# Minibinder variants against a Catenulispora protein phosphatase

The target is a protein phosphatase from Catenulispora.

Target sequence: MGGHEYIDAAGQWTPAIVADEFDAVYSLHTRAGHGPADGVRHLVLEVPDGVLTAAQLRAVDRFAATAARDFADGQRLLVRCRAGMNRSGLVVASILIRSGFPLPDAVATVRRRRAAGALNNAHFVAYLETGFDLAAQLTALGTVD

Starting minibinder sequence: NPNRRSLTVRVKLNRDGEPDTIVIRSRDDGDRVRFSVYSKRTGRTIRGEVELENVVIEVRRAIRRV

The two are predicted to dock like this:
């Protein structure tokens, strides 16, 4: 569940349909006209597909924790990014781990449902293995904010 | 930018293992980080030096080994 656009019969790029299918949309990338319909919660956190700063890791931690609470409450969630399978995969894997999946199972599920190349960012896998809070603290050891 | 930092964490890396107290010390030297990882449980220390971008990967590896 990663794409958020398609081409209609007239050849126009159309925002993904997020009307009644989802209770909340968690976006790691946005663009104009691609938000969900009114009444669907939309949470946005833009981060790079690469090494994250301590602040970005803390922000991802909060973002994933909120999504995991919604998921535990039985909400239907869409977690998306533009074209990468790493950023959305990072958050989805975190949700699964927080829900009780062992890390290898969470990563395998993301790769099976998205693509074999999902979560090919070794830094992201290390963040999942370490936990975002500790990863942020370790990242801060080498830098000041 | 010489930064000296110390971080004390309580970790349980093995499902069956007792929690351990880990002391991580570092010194920032530009784009590299010199670090040490001390385990209170084992009394062992592992030292290393890594590029900043790899600090999470390599310090985590040291924690698993100590």
């Amino acid at each position: 569940m990663g794409g958020h656009e398609y081409i209609d019969a007239a050849g126009q790029w159309t925002p993904a349909i997020v009307a009644d299918e989802f209770d909340a949309v968690y976006s790691l990338h946005t663009r104009a006209g691609h938000g969900p319909a009114d009444g669907v919660r939309h949470l946005v956190l833009e981060v790079p597909d690469g090494v994250l700063t301590a602040a970005q890791l803390r922000a991802v931690d909060r973002f994933a924790a909120t999504a995991a609470r919604d998921f535990a409450d039985g909400q239907r969630l869409l977690v998306r990014c533009r074209a990468g399978m790493n950023r959305s995969g990072l958050v989805v894997a975190s949700i699964l781990i927080r829900s009780g999946f062992p890390l290898p199972d969470a990563v395998a599920t993301v790769r099976r449902r998205r693509a074999a190349g999902a979560l090919n960012n070794a830094h992201f896998v290390a963040y999942l293995e370490t936990g975002f809070d500790l990863a942020a603290q370790l990242t801060a050891l080498g830098t000041v904010d | 930018n010489p930064n000296r930092r110390s971080l004390t964490v309580r970790v349980k890396l093995n499902r069956d293992g007792e929690p351990d107290t880990i002391v991580i010390r570092s010194r920032d030297d530009g784009d590299r980080v010199r670090f040490s990882v001390y385990s209170k449980r084992t009394g062992r220390t592992i030292r290393g030096e890594v590029e900043l971008e790899n600090v999470v990967i390599e310090v985590r590896r040291a924690i698993r080994r100590v």

Every structure and every effect on binding described here is computed, not measured.

## R5D

Does R5D damage binding to the target? It doesn't; predicted binding holds about steady. The binder's R5, in a loop, hydrogen-bonds to the backbone of target A140 and lies against L141 and T143. The shorter, acidic aspartate only grazes target L141. New contacts elsewhere, including a salt bridge from binder R64 to target E129, may offset the loss. The starting sequence remains the working design.

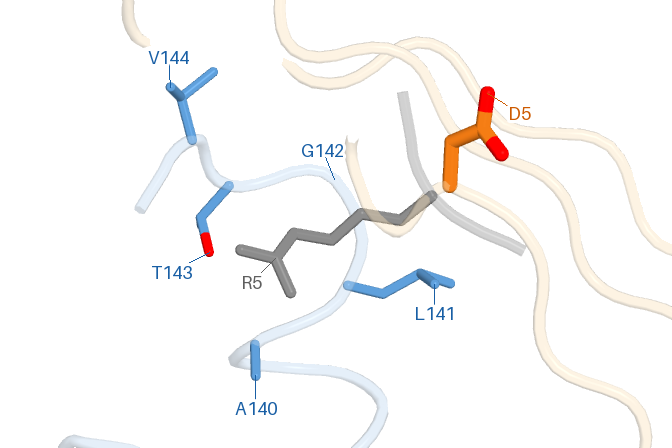
R5D, with the old side chain in gray, the new one in orange and target residues A140 through V144 in blue. The close-ups each come from a single predicted structure, whose polar contacts are dashed; a bond that most other predictions lack is treated as absent in the text.

## S26A

Is S26A a gain-of-affinity edit? Yes, predicted affinity improves greatly. In the binder's second strand, serine brushes target L141, while alanine brushes both L138 and L141. Binder L7 also gains contact with target L138, binder L52 with target T139, and binder E53 with target V51. Removing a hydroxyl beside these leucines plausibly lets the nonpolar surfaces settle together. This candidate becomes the working design.

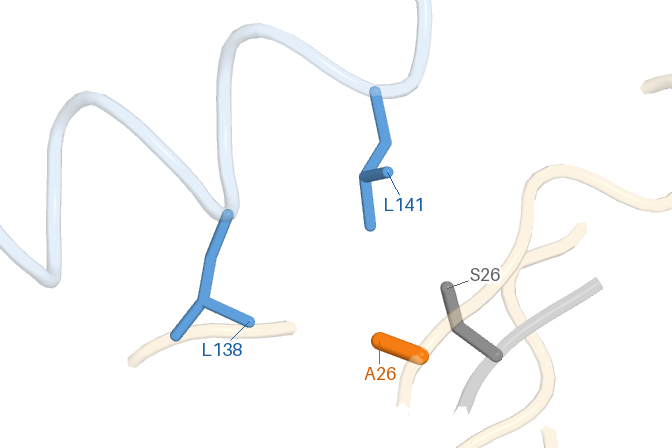
S26A beside target L138 and L141, with the old binder superposed on the new pose.

## N3D+E53P+R60F

Does N3D+E53P+R60F make the binder–target association less stable? No, modelled stability is about the same. Binder loop position 3 loses its faint contact with target V144. In the binder's helix, P53 only skims target V51 and H123, where glutamate rested against V51. Binder F60 lies against target A126 and E129, giving up arginine's T130 contact and its salt bridge to E129. The separate effects may be small or may cancel, and none of the edits is kept.

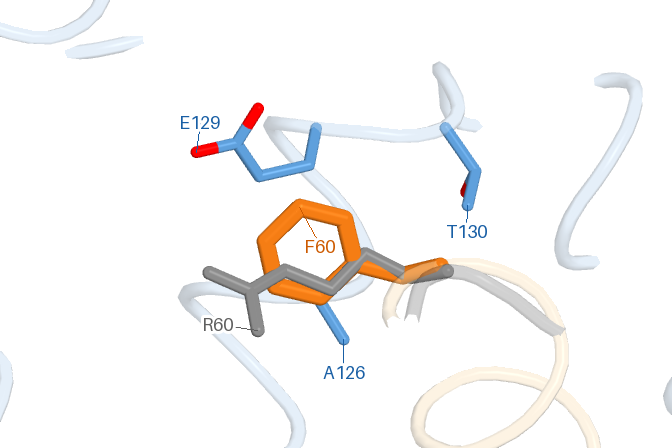
R60F with target A126, E129 and T130.

## I57M

Does I57M harm binding? It doesn't; computed binding is essentially level. Isoleucine and methionine at this position in the binder's helix both rest against target A122 and H123, so a flexible nonpolar chain appears to do the same job as the branched one. Binder L7 loses contact with target L141 at no evident cost. The working design keeps I57.

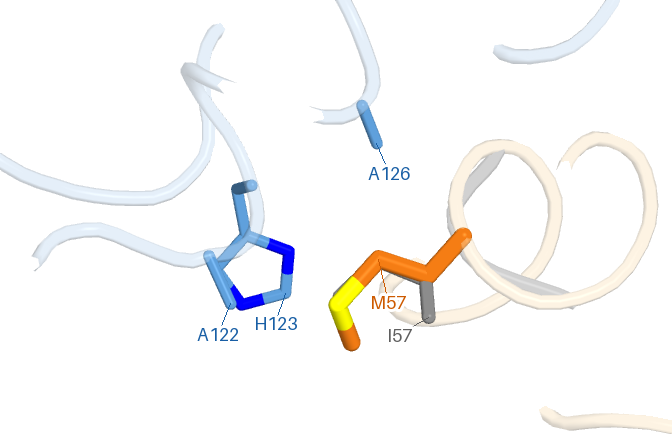
I57M with target A122, H123 and A126.

## V56Y

Does V56Y raise affinity? No, it sharply reduces predicted affinity. V56, in the binder's helix, nestles among target A126, Y127, T130, A135 and L138. Tyrosine keeps those neighbors and adds hydrogen bonds to T130 and the backbones of A126 and Y127. However, binder L52, E53 and I57 lose contact with target T139, V51 and A122, respectively. The ring is probably too large for the site and displaces the surrounding helix. V56 stays.

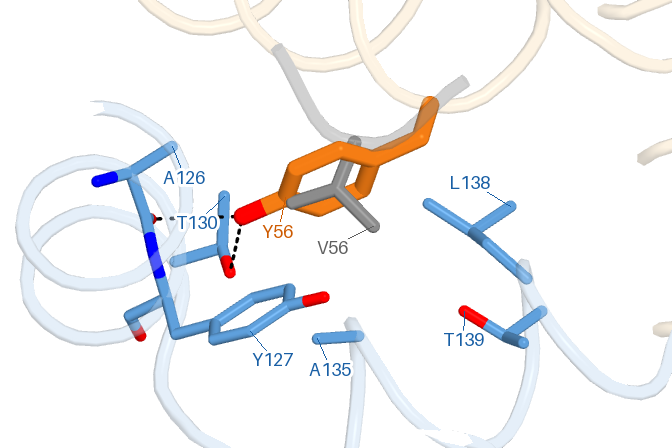
V56Y among target A126, Y127, T130, A135, L138 and T139.

## R60L

Does R60L destabilize the association? No, the complex is predicted to become more stable. Arginine at this binder helix position touches target E129 and T130 and forms a salt bridge with E129. Leucine gives up the bridge, keeps both neighbors and also reaches target A126. A compact nonpolar side chain may be worth more here than a charge pair that must compete with water. R60L joins S26A in the working design.

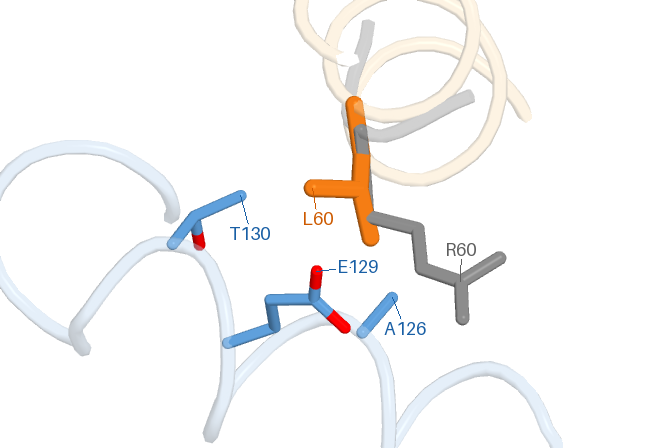
R60L with target A126, E129 and T130.

## N54R+V55Y+V59I

Is N54R+V55Y+V59I damaging to binding? It is; predicted binding suffers badly. In the working design's helix, N54 grazes target H123, while V55 and V59 both lean on target L138. The candidate cannot be placed reliably on the target, so there are no new contacts to interpret. Crowding around L138 by larger side chains is one possibility, but no single edit can be blamed. All are dropped.

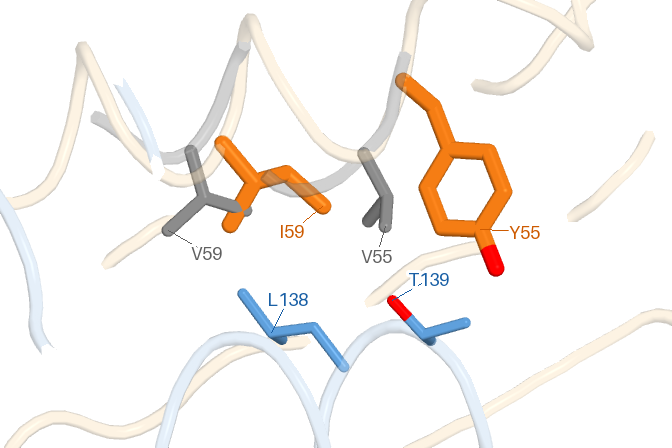
V55Y and V59I with target L138 and T139.

## L52E

Does L52E bring a gain in affinity? No, it lowers computed affinity. L52, in the binder's helix, sits against target T139 and G142. Glutamate keeps only a slight contact with G142, and binder V56 loses target T130. Glycine leaves backbone exposed for a nonpolar side chain to cover, a role that a water-seeking carboxylate probably fills poorly. The working design retains L52.

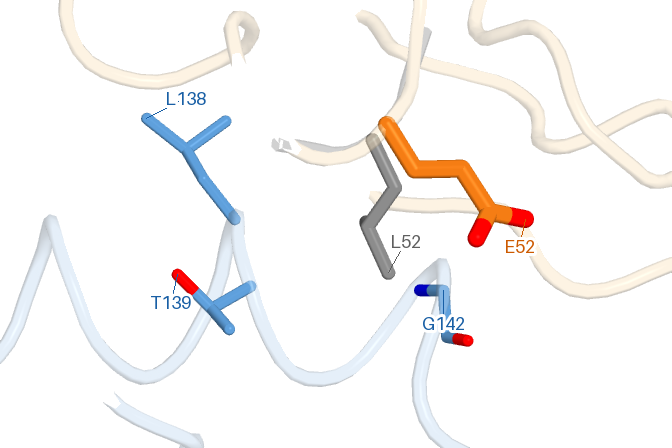
L52E with target L138, T139 and G142.

## I24R

Does I24R make the complex less stable? Yes, the modelled association becomes far less stable. I24, in the binder's second strand, meets target L134, whereas arginine only brushes target D145. The binder shifts: its L7 loses target Q137 and L138, and its V9 loses target L134. New contacts from binder P19 to target L134 and binder L52 to target L141 do not compensate. A long, charged side chain seems ill suited to this leucine-rich face, and I24 stays.

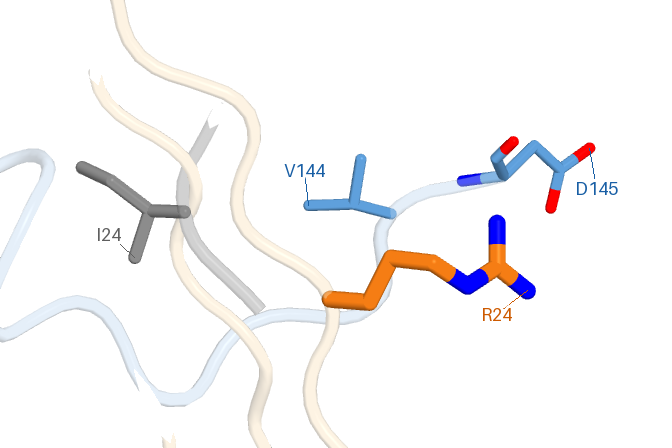
I24R with target V144 and D145, the old binder superposed on the new pose.

## I24Y

Does I24Y impair binding to the target? It does; predicted binding suffers, though less than with arginine. Tyrosine at this strand position contacts target L138 in place of L134. Binder L60 loses target T130, while binder R5 picks up target V144. The ring offers nonpolar surface, but its bulk and hydroxyl probably fit less well than isoleucine. The edit is not carried forward.

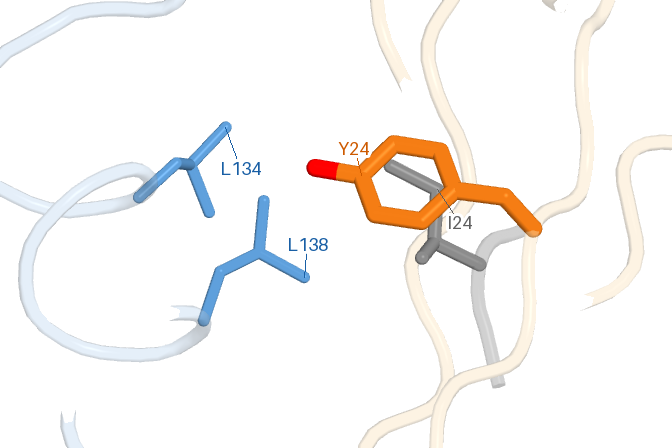
I24Y with target L134 and L138.

## V9Y+V56Y+L60R

Is V9Y+V56Y+L60R a gain-of-affinity combination? No, predicted affinity falls steeply. In the binder's first strand, Y9 keeps valine's contact with target L134, adds D133 and Q137, and hydrogen-bonds to D133. Binder Y56 repeats its earlier hydrogen bonds, and R60 touches the same target residues as leucine. Meanwhile, binder I24 loses target L134, and binder L52 trades target T139 and G142 for L141.

V56Y is already costly alone and L60R reverses a favorable edit, so V9Y cannot be judged separately. The working design is unchanged.

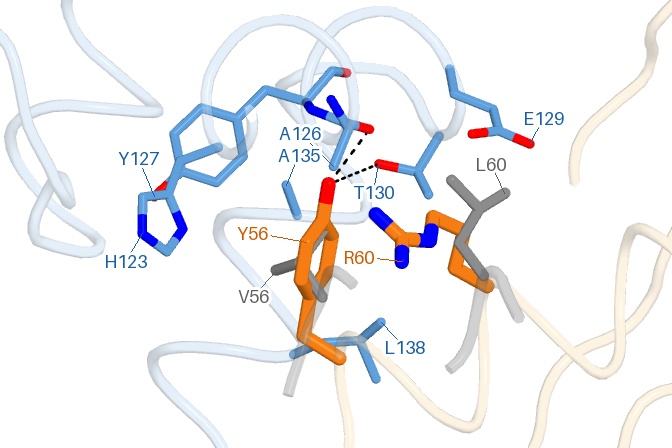
V56Y and L60R with target H123, A126, Y127, E129, T130, A135 and L138.

## D28N+V55A+I57F

Does D28N+V55A+I57F weaken the association? Yes, computed stability declines. In the binder's second strand, N28 stays against target L141 and adds a hydrogen bond to its backbone. In the binder's helix, A55 scarcely reaches target L138, which valine meets firmly, and F57 adds target A126 to A122 and H123. Binder E53 and V56 lose target V51 and T130, respectively. Too little bulk at 55 or too much at 57 could be responsible. The candidate is set aside.

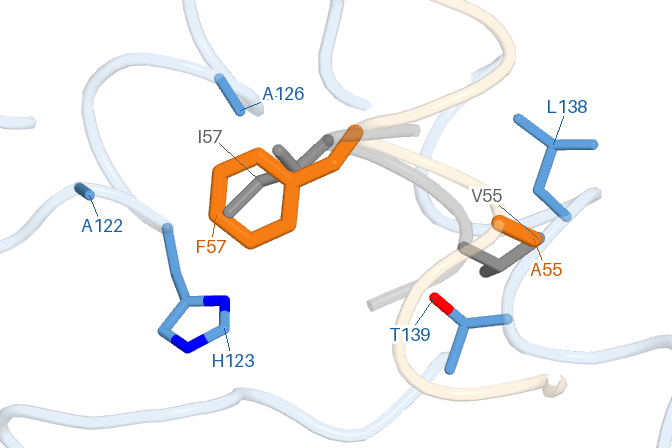
I57F and V55A with target A122, H123, A126, L138 and T139.

## R27W

Does R27W damage binding? It doesn't; binding is expected to stay about the same. Arginine and tryptophan at this position in the binder's second strand each make only glancing contact with target L141. Tolerance of such different chemistry suggests that the side chain contributes little to the interface. R27 is retained.

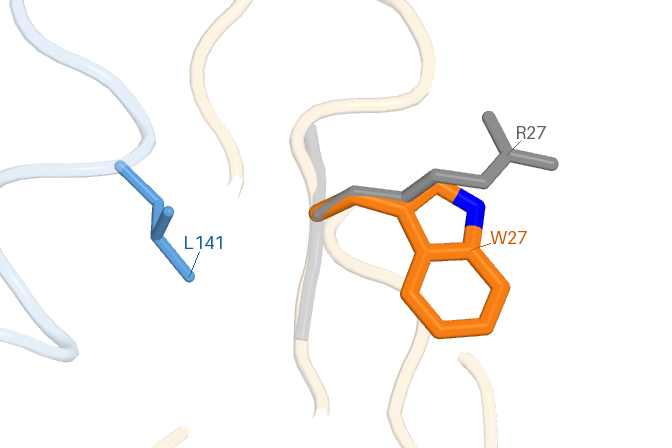
R27W with target L141.

## I57F

Does I57F alone increase affinity? No, it reduces modelled affinity. On the binder's helix, phenylalanine keeps target A122 and H123 and adds A126. Binder R5 also gains a hydrogen bond to the backbone of target T143 and a salt bridge with D145. These added contacts don't explain the decline, though a rigid ring may fit less comfortably than isoleucine or methionine. This edit could account for the loss with D28N+V55A+I57F, and it is not kept.

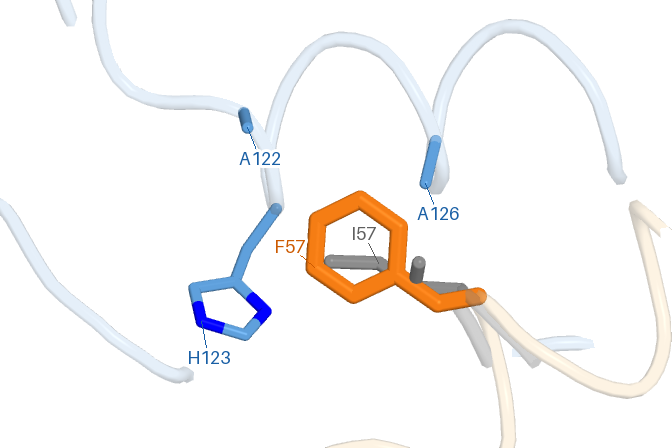
I57F with target A122, H123 and A126.

## V56Q

Is the association less stable with V56Q? Yes, it is predicted to be much less stable. Glutamine keeps most of valine's neighbors and hydrogen-bonds to target T130 and the A126 backbone. Yet, as with tyrosine, binder L52, E53 and I57 lose target T139, V51 and A122. Both results suggest that this helix position needs a small nonpolar side chain, and that hydrogen bonds do not repay a poor fit. V56 stays.

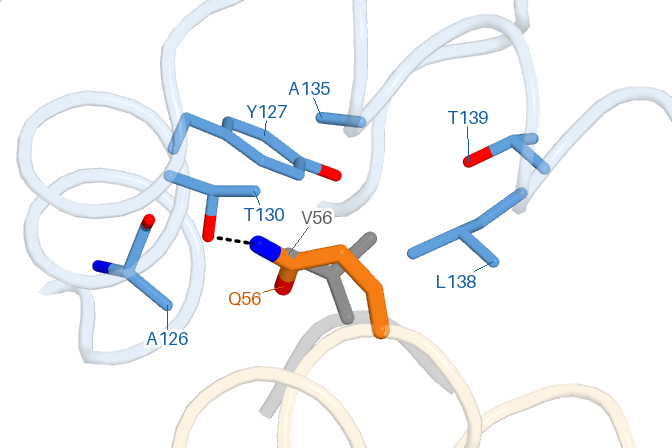
V56Q among target A126, Y127, T130, A135, L138 and T139.

## S6F

Does S6F hurt binding to the target? It doesn't; computed binding is steady. Serine at this position in the binder's first strand only skims target L141, and so does phenylalanine. Binder V56 loses target T130 without an apparent penalty. Extra nonpolar bulk presumably offers little when it hardly meets the target. The working design keeps S6.

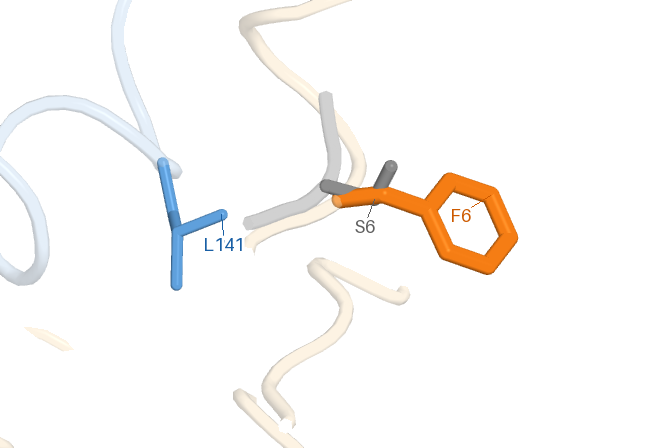
S6F with target L141.

## L52I+I57T+L60M

Does L52I+I57T+L60M improve affinity? No, predicted affinity is essentially unchanged. Along the binder's helix, I52 keeps target T139 and G142 and adds L141, T57 keeps target H123 but trades A122 for A126, and M60 keeps target E129 and T130 but loses A126. Binder I24 also loses target L134. These moderately sized, uncharged replacements seem to cover much the same surface, although opposing effects could be hidden. None is adopted.

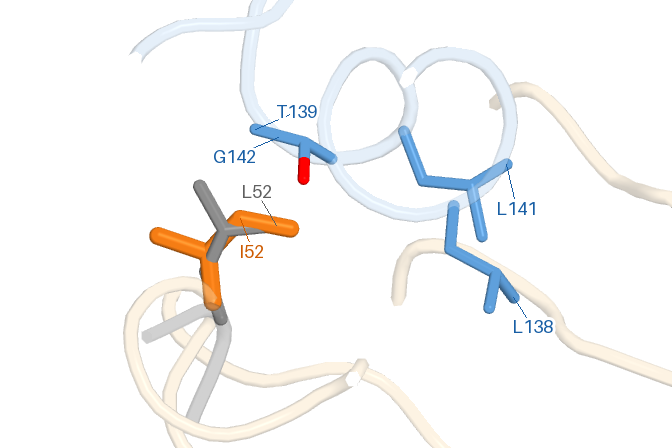
L52I with target L138, T139, L141 and G142.

## D28T+V55L+L60P

Does D28T+V55L+L60P destabilize the complex? Yes, modelled stability drops severely. In the working design, strand residue D28 contacts target L141, while helix residues V55 and L60 contact target L138 and the A126, E129 and T130 patch, respectively. The candidate has no trustworthy placement from which to read contacts. Proline may disrupt the helix, since it lacks a backbone hydrogen-bond donor, and L55 may crowd target L138, but neither effect is isolated. The edits are discarded.

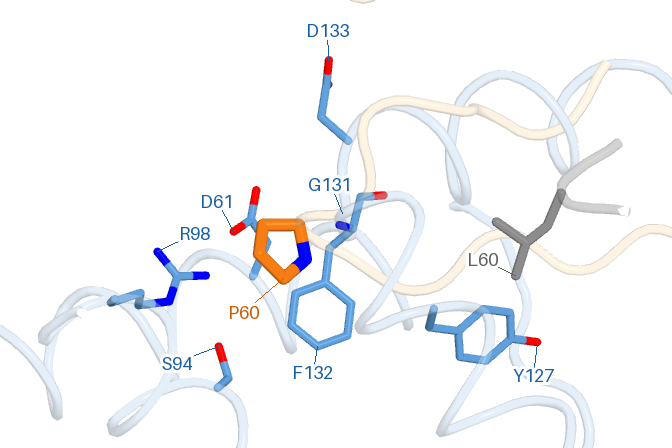
L60P superposed on the working design's pose, with target residues including Y127, G131, F132 and D133.

## R5P+D28R+L60A

Does R5P+D28R+L60A damage binding? It doesn't; predicted binding improves. In the binder's loop, P5 grazes target L141 just as arginine does. On the second strand, R28 keeps target L141, hydrogen-bonds to its backbone and reaches G142. On the helix, A60 retains target A126 and E129 but loses T130.

Elsewhere, binder L52 trades target T139 for L141, binder I57 gains target A126, and binder E53 and V56 lose target V51 and T130. Arginine may suit the exposed carbonyls at the end of the target's helix better than aspartate does, but the gain belongs to the combination. All three edits enter the working design.

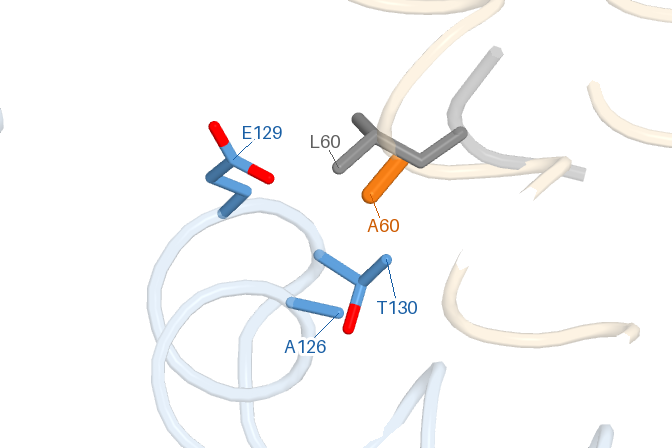
L60A with target A126, E129 and T130.

## What this target wants from a binder

The best design overall carries R5P+S26A+D28R+R60A relative to the start. It is predicted to bind far better than the start, and its interface is modelled with confidence.

Its sequence: NPNRPSLTVRVKLNRDGEPDTIVIRARRDGDRVRFSVYSKRTGRTIRGEVELENVVIEVARAIRRV

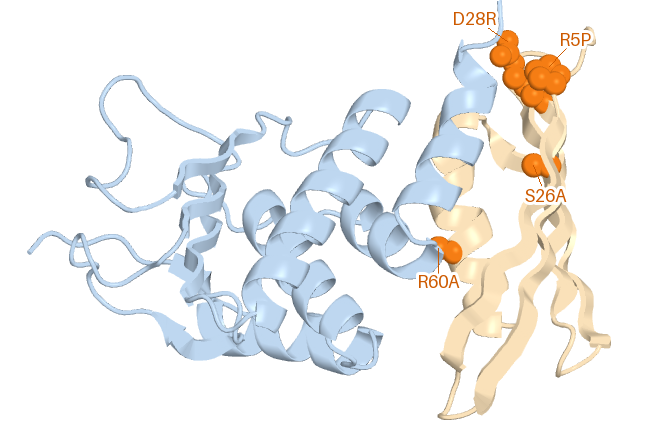
The whole complex, with the target in pale blue, the binder in pale orange and side chains that differ from the start as orange spheres.

The predictions favor close nonpolar coverage of target L134, L138 and L141. Binder V9 and I24 cover target L134, binder V55 and V59 meet target L138, and binder L7 spans target Q137, L138 and L141. Alanine in place of serine at binder position 26 gives the largest predicted gain.

On the binder's helix, the predictions favor a small valine at 56 among target A126, Y127, A135 and L138, an aliphatic residue at 52 over target G142, and isoleucine or methionine at 57 against target A122 and H123. Binder position 60 does well with leucine or, in combination, alanine. Polar contacts complete the best design, with binder R28 hydrogen-bonding to the backbone of target L141 and binder R64 forming a salt bridge with target E129.

The predictions disfavor arginine or tyrosine at binder position 24, glutamate at 52, tyrosine or glutamine at 56, and phenylalanine at 57. Larger residues at 55 and proline at 60 are suspect too, though they appear only in combinations. Overall, a side chain that fits the nonpolar surface is favored over one that adds hydrogen bonds at the expense of its neighbors' contacts.